Student: How does a nanobody grip a site where exposed hydrophobic side chains and backbone lie among acidic groups that resist being buried? The target is a DNA-binding helix-turn-helix protein from Bacillota.

Target: MKRGIQKMEEKETRFDRSTERSECLIAEYKKLRKDEAKMSQKSLEDITGVPRQMIIRYEKGKIMPTVRAMNRLLEPLGYQLGIVPLKKEDSEDTQ

Starting nanobody: EVQLVESGGGLVQAGGSLRLFCAASGFTSSNYIGAWLRQAPGKRREWVALITFTGNLYYADSVKDRFTISRDNAKNTVSLQMNSLKPEDTAIYFCARKAIGGPWLWGQGTQVTVSS

Co-folded model of the target and the binder:
């Protein structure tokens, strides 16, 4: 149903793309902590030294972590922040 | 297919030491996070020690300076040396591993009991 519209075009929402990417990053990190590692915020504090109250605020979207803080949280989860090239739109999806 | 099996648990008096071992079968990555967790009766599972891909070491405050995690890639083992044991260290201890890009893998657990 919605796929038909999706195939012909991908409409860009009015949301700020920078904010949207940041929110996606937080959601992915939270999944890595909570769902993959099954690691409590307390355990992550114990391991990383990042205060649990800050972790709570990051995960609720009350404050955006710095790059340093995000990498500090991600390392024991097996990830780090990186830079990837932007993909060409309409380019080949062939493999 | 991949299995983590803990060993080295048992009964020990307070102040004593134990060394836990985690052997892996079917796990072929040499680049992985190794970890130990524990769960005492009626308590949440907690992360005790972790060694990262690059060899950085992390410990819960309650075990810092008493426990040492180590990794031996030649033997495909991760170990936990536990010194100056306290009754509060009584728990089931689980090993865990995560290869780059892979899921967390969990062991079955080994009992450690520290008598006063």
């Amino acid at each position: 149903m919605k796929r038909g519209i999706q195939k012909m075009e991908e409409k860009e929402t009015r949301f700020d793309r920078s904010t949207e990417r940041s929110e996606c990053l937080i959601a992915e990190y939270k999944k890595l902590r909570k769902d993959e590692a099954k690691m409590s915020q307390k355990s992550l504090e114990d391991i990383t030294g990042v205060p649990r109250q800050m972790i709570i605020r990051y995960e609720k979207g009350k404050i955006m972590p710095t790059v340093r803080a995000m990498n500090r949280l991600l390392e024991p989860l097996g990830y780090q922040l990186g830079i990837v090239p932007l993909k060409k739109e309409d380019s080949e999806d062939t493999q | 297919e991949v299995q983590l099996v803990e060993s080295g648990g048992g009964l020990v008096q307070a102040g004593g030491s134990l060394r836990l071992f985690c052997a892996a079968s079917g796990f072929t990555s040499s680049n992985y996070i190794g970890a130990w967790l524990r769960q005492a009766p009626g308590k949440r599972r907690e992360w005790v020690a972790l060694i990262t891909f690059t060899g950085n070491l992390y410990y819960a405050d309650s075990v810092k300076d008493r426990f040492t995690i180590s990794r031996d890639n030649a033997k495909n083992t991760v170990s936990l040396q536990m010194n100056s044991l306290k009754p509060e260290d009584t728990a089931i201890y689980f090993c865990a591993r995560k290869a780059i890009g892979g899921p967390w893998l969990w062991g079955q657990g080994t009992q450690v009991t520290v008598s006063s």

Tutor: It has to cover the nonpolar surface while leaving the charges hydrogen-bond partners or water. Every structure and binding outcome here is computed, not measured. Numbering runs sequentially along each chain, without an antibody scheme.

Student: The first trial makes T52L and Y58I in the binder's CDR2. T52 rests against target E75, while Y58 hydrogen-bonds to E75 and lies against target I47.

Tutor: This variant is predicted to bind worse, with no reliable placement on the target. Both changes remove a hydroxyl near a carboxylate, which may leave E75 short of partners.

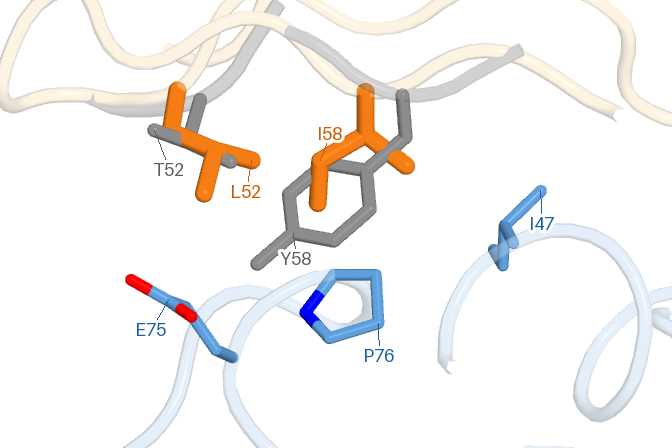
T52L and Y58I beside target I47, E75 and P76, with old side chains gray, new ones orange and target residues blue. The close-ups each come from a single predicted structure, whose polar contacts are dashed; the description keeps to bonds found in a majority of the models.

Student: Back on the starting design, what about Y58F with W104Y? W104, in CDR3, touches target A37.

Tutor: Predicted binding is weaker, and the pose is uncertain. Phenylalanine keeps the ring at 58 but cannot hydrogen-bond to E75, and tyrosine offers A37 a smaller face. Either could matter.

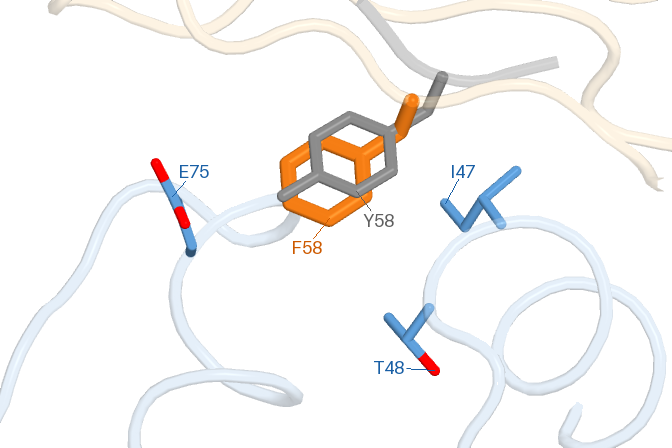
Y58F with target I47, T48 and E75.

Student: Next come T52S, G55D and I100P. T52 leans on target E75; G55 in CDR2 and I100 in CDR3 have no steady contact.

Tutor: This is expected to be a stronger binder and becomes the best design so far. S52 touches and hydrogen-bonds to E75, and binder T54 gains a hydrogen bond to it too. Dropping threonine's methyl may let the hydroxyls approach better. D55 and P100 make no lasting contact but could shape their loops. All three carry forward.

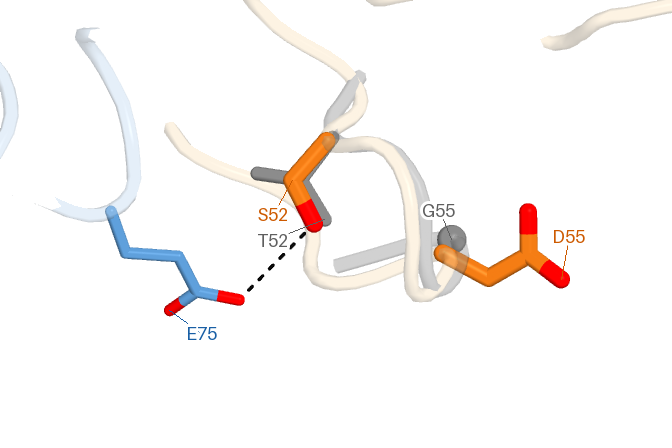
T52S and G55D with target E75.

Student: On that design, what about Y58R and G101H? Y58 now lies against target I47, E75 and P76, keeping its hydrogen bond. G101 in CDR3 grazes target Y79.

Tutor: Predicted binding is far weaker, with no dependable pose. Arginine could pair with a glutamate, but it probably replaces the ring poorly against I47 and P76. Histidine's share is unknown.

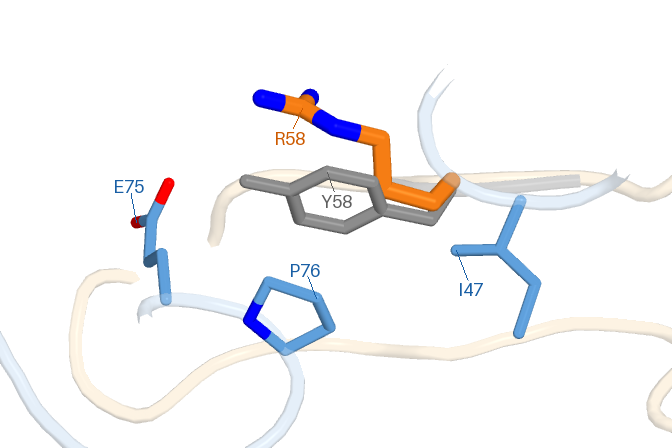
Y58R laid onto the earlier design's pose, with target I47, E75 and P76.

Student: And L50R, Y58W and G101K? L50 in CDR2 contacts target P76, and the other two start as before.

Tutor: The variant is predicted to bind far worse, and its position is unresolved. Arginine puts a charge against nonpolar surface, while tryptophan is bulkier than tyrosine and holds its donor elsewhere. Either might disrupt the fit.

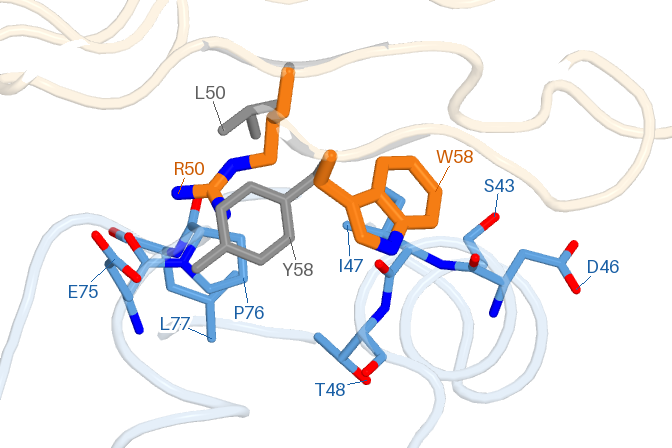
Y58W and L50R laid onto the earlier design's pose, with target S43, D46, I47, T48, E75, P76 and L77.

Student: What about F53L with G101R? F53, in CDR2, sits against target G78, and G101 skims Y79.

Tutor: Predicted binding is stronger, so both enter the best design so far. L53 still covers G78, and R101 finds no steady partner. Binder W104 gains contact with target E36, while S52 sits less snugly against E75 but keeps its hydrogen bond. Leucine may suit the backbone exposed at a glycine, though the credit cannot be divided.

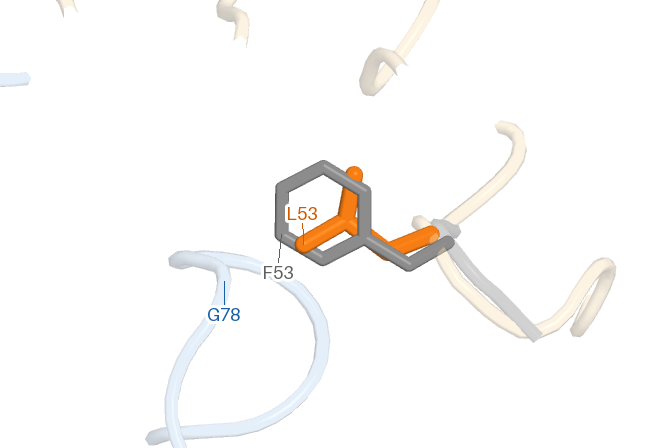
F53L with target G78.

Student: Then L50N and L53D, where the leucines touch target P76 and G78 respectively?

Tutor: That is expected to be a far weaker binder, with no credible pose. Both replacements are near leucine's size but polar, so burying them probably costs hydration with little in return.

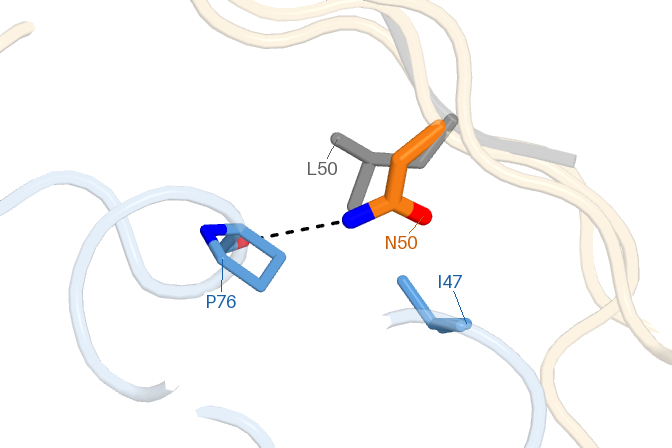
L50N with target I47 and P76.

Student: The next trial has I33Q, S52P and L53R. I33, in CDR1, brushes target P76, L77 and G78. S52 hydrogen-bonds to E75, and L53 covers G78.

Tutor: It is predicted to bind far worse, and no trustworthy complex emerges. Proline removes the hydroxyl and constrains the backbone, while the other changes make hydrophobic positions polar. Any of these could contribute.

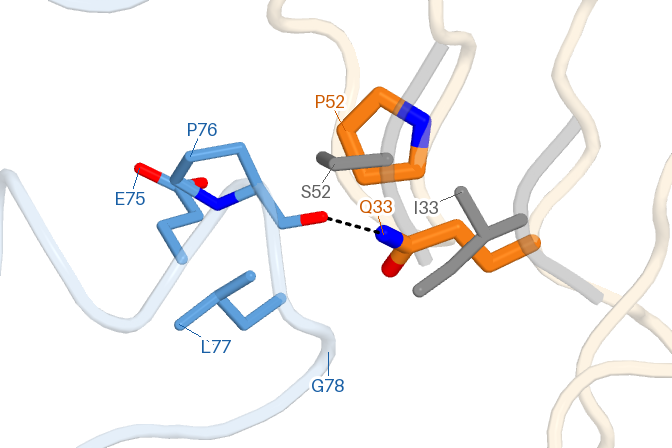
I33Q and S52P with target E75, P76, L77 and G78.

Student: How about I33M, N56D and W104F? I33 has those same light contacts, N56 in CDR2 touches and hydrogen-bonds to target E75, and W104 lies against E36 and A37.

Tutor: Predicted binding is much weaker, and the arrangement is uncertain. Aspartate replaces a donor with a negative charge beside E75, which suggests repulsion. The smaller ring at 104 or the flexible methionine may add to the loss.

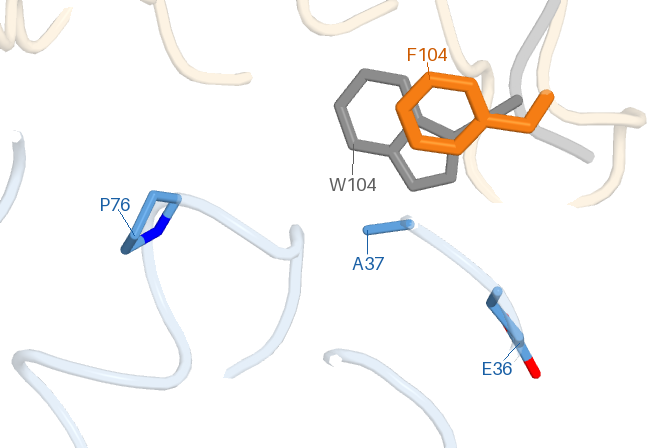
W104F laid onto the earlier design's pose, with target E36, A37 and P76.

Student: And S52G with K98E? S52 bonds to target E75. K98 in CDR3, which starts out salt-bridged to target E36, by now only grazes E36, L77 and Y79.

Tutor: This variant is predicted to bind far worse, without a settled pose. Glycine gives up the hydroxyl, and glutamate brings a like charge toward E36, so both are plausible causes.

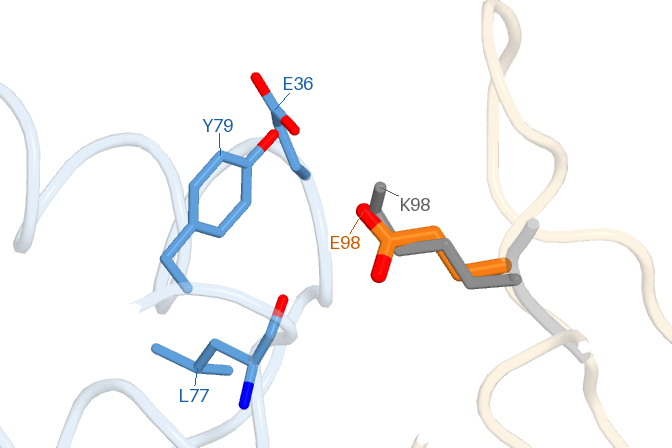
K98E laid onto the earlier design's pose, with target E36, L77 and Y79.

Student: What about L50I and T54S? L50 meets target P76, and T54 in CDR2 hydrogen-bonds to E75.

Tutor: The result is expected to be a stronger binder and is now the best design so far. I50 rests on target I47 instead, and binder I33 settles against L77 and G78. Better hydrophobic fit may outweigh the apparent costs: S54 only brushes E75, binder W106 loses contact with A37, and binder D61 sits near the like-charged target D46. Neither change is tested alone.

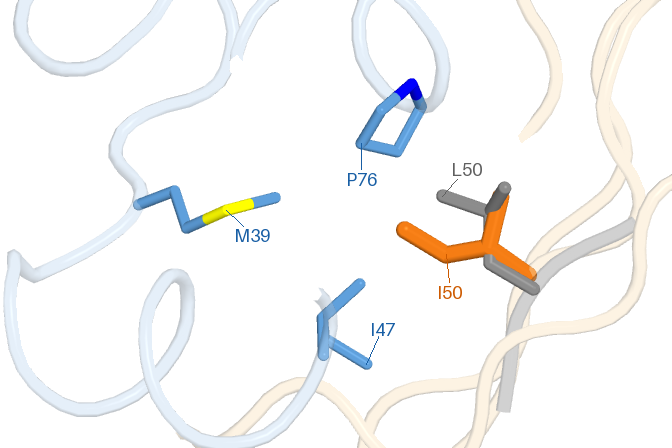
L50I with target M39, I47 and P76.

Student: From there, Y58V and R101K? Y58 still spans target I47, E75 and P76 with its hydrogen bond, and R101 lightly touches Y79.

Tutor: Predicted binding is far weaker, with no reliable placement. Valine lacks both the reach and the hydroxyl, making it a likelier cause than the charge-preserving change at 101.

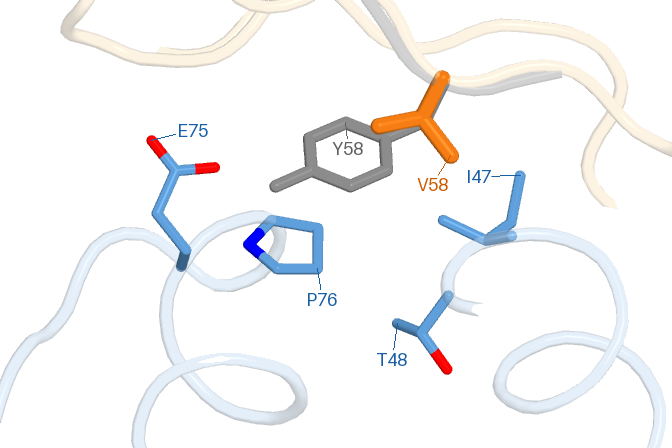
Y58V laid onto the earlier design's pose, with target I47, T48, E75 and P76.

Student: Next are L53F and Y59H. L53 covers target G78, and Y59 in CDR2 skims target D46 and I47.

Tutor: This is predicted to bind worse. F53 and H59 keep those contacts, and S52 nestles against E75 again, but binder I33 loses L77 and W104 loses E36. The shifts at S52 and W104 reverse those that accompany F53L, hinting that the larger ring alters how the nanobody sits, although H59 may contribute.

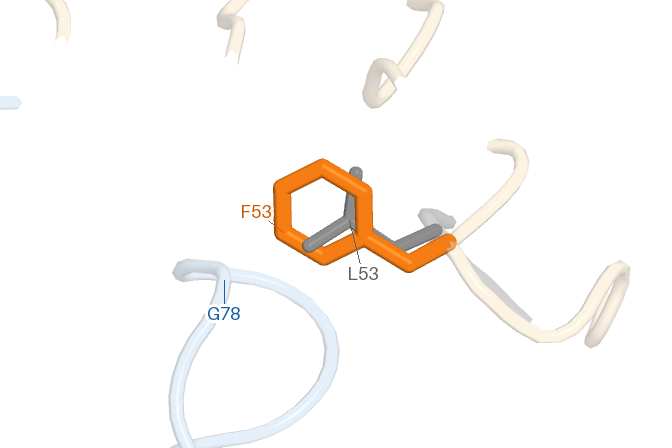
L53F with target G78.

Student: And S52G with Y59F? S52 donates its hydrogen bond to target E75, and Y59 has only those glancing contacts.

Tutor: It is expected to be a much weaker binder, with its pose in doubt. Both variants carrying S52G fare badly, which points toward the serine's importance without isolating it.

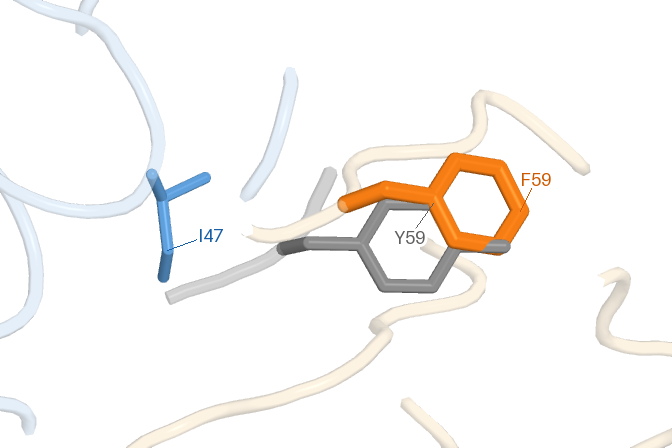
Y59F with target I47.

Student: What about I50W, S54K and W104H? I50 contacts target I47, S54 grazes E75, and W104 lies on E36 and A37.

Tutor: Predicted binding is far weaker, and no convincing pose appears. Tryptophan may crowd position 50 while histidine covers less at 104. Any attraction between lysine and E75 does not appear to compensate.

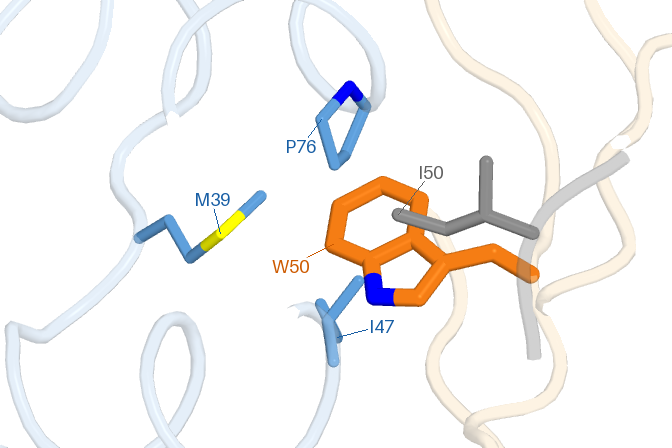
I50W with target M39, I47 and P76.

Student: And I50M with Y58H? Both old residues touch target I47, with Y58 also meeting P76 and bonding to E75.

Tutor: The variant is predicted to bind far worse, with no dependable fit. Histidine can donate a hydrogen bond but is probably too short to do tyrosine's job. Methionine stays hydrophobic, though its shape differs from isoleucine's.

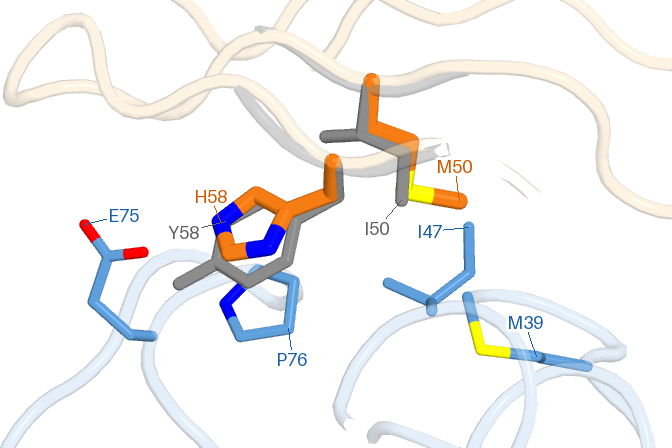
Y58H and I50M laid onto the earlier design's pose, with target M39, I47, E75 and P76.

Student: What about L53T and N56G? L53 covers target G78, and N56 touches and hydrogen-bonds to E75.

Tutor: Predicted binding is far weaker. T53 has no steady contact, and G56 only grazes E75. Shortening these side chains seems to sacrifice nonpolar coverage and a polar anchor together.

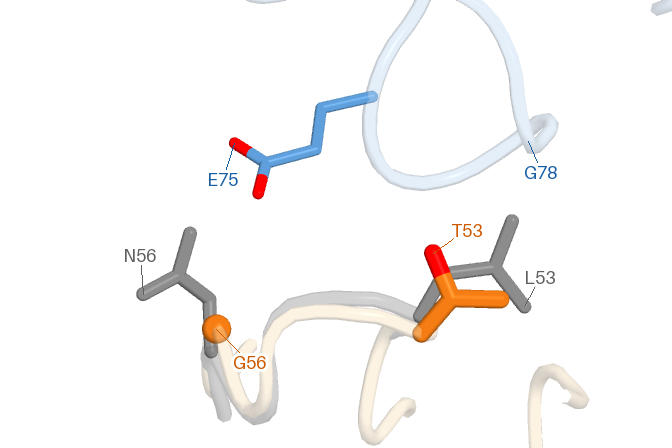
N56G and L53T with target E75 and G78.

Student: Which design is best overall?

Tutor: The one carrying L50I, T52S, F53L, T54S, G55D, I100P and G101R. It is predicted to bind far better than the start, with a confidently modelled interface.

Final nanobody: EVQLVESGGGLVQAGGSLRLFCAASGFTSSNYIGAWLRQAPGKRREWVAIISLSDNLYYADSVKDRFTISRDNAKNTVSLQMNSLKPEDTAIYFCARKAPRGPWLWGQGTQVTVSS

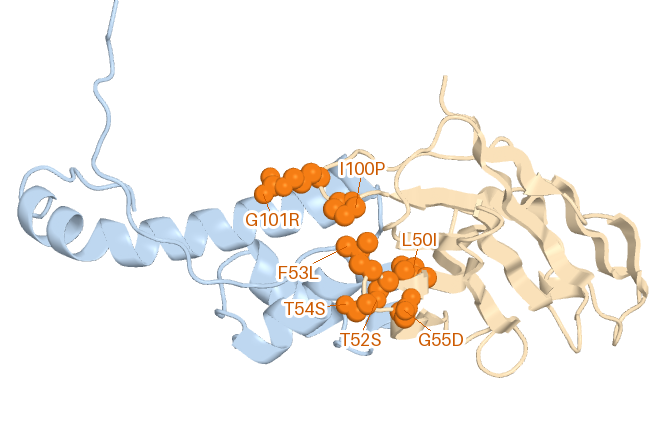
The whole final complex, with the target pale blue, the binder pale orange and side chains that differ from the start as orange spheres.

Student: So what does this target want from a binder?

Tutor: The predictions favor neutral hydrogen-bond donors around target E75, supplied by binder S52, N56 and Y58. Tyrosine seems especially apt because its ring also covers target I47 and P76; every variant replacing it is predicted to bind worse, though each carries other changes.

Around that center, they favor medium-sized aliphatic side chains: binder I50 against target I47, L53 against G78, and I33 against L77 and G78. Broad aromatic faces complete the interface, with framework W47 on target A37, M39 and S43, and W104 on E36 and A37.

Since the changes come in groups, the cautions are inferences: avoid removing donors from E75, putting acids at 56 or 98, making 50 or 53 polar, enlarging 50, or shrinking 104. Binder E46 and D61 remain near target D46, a possible repulsion that these trials leave untested.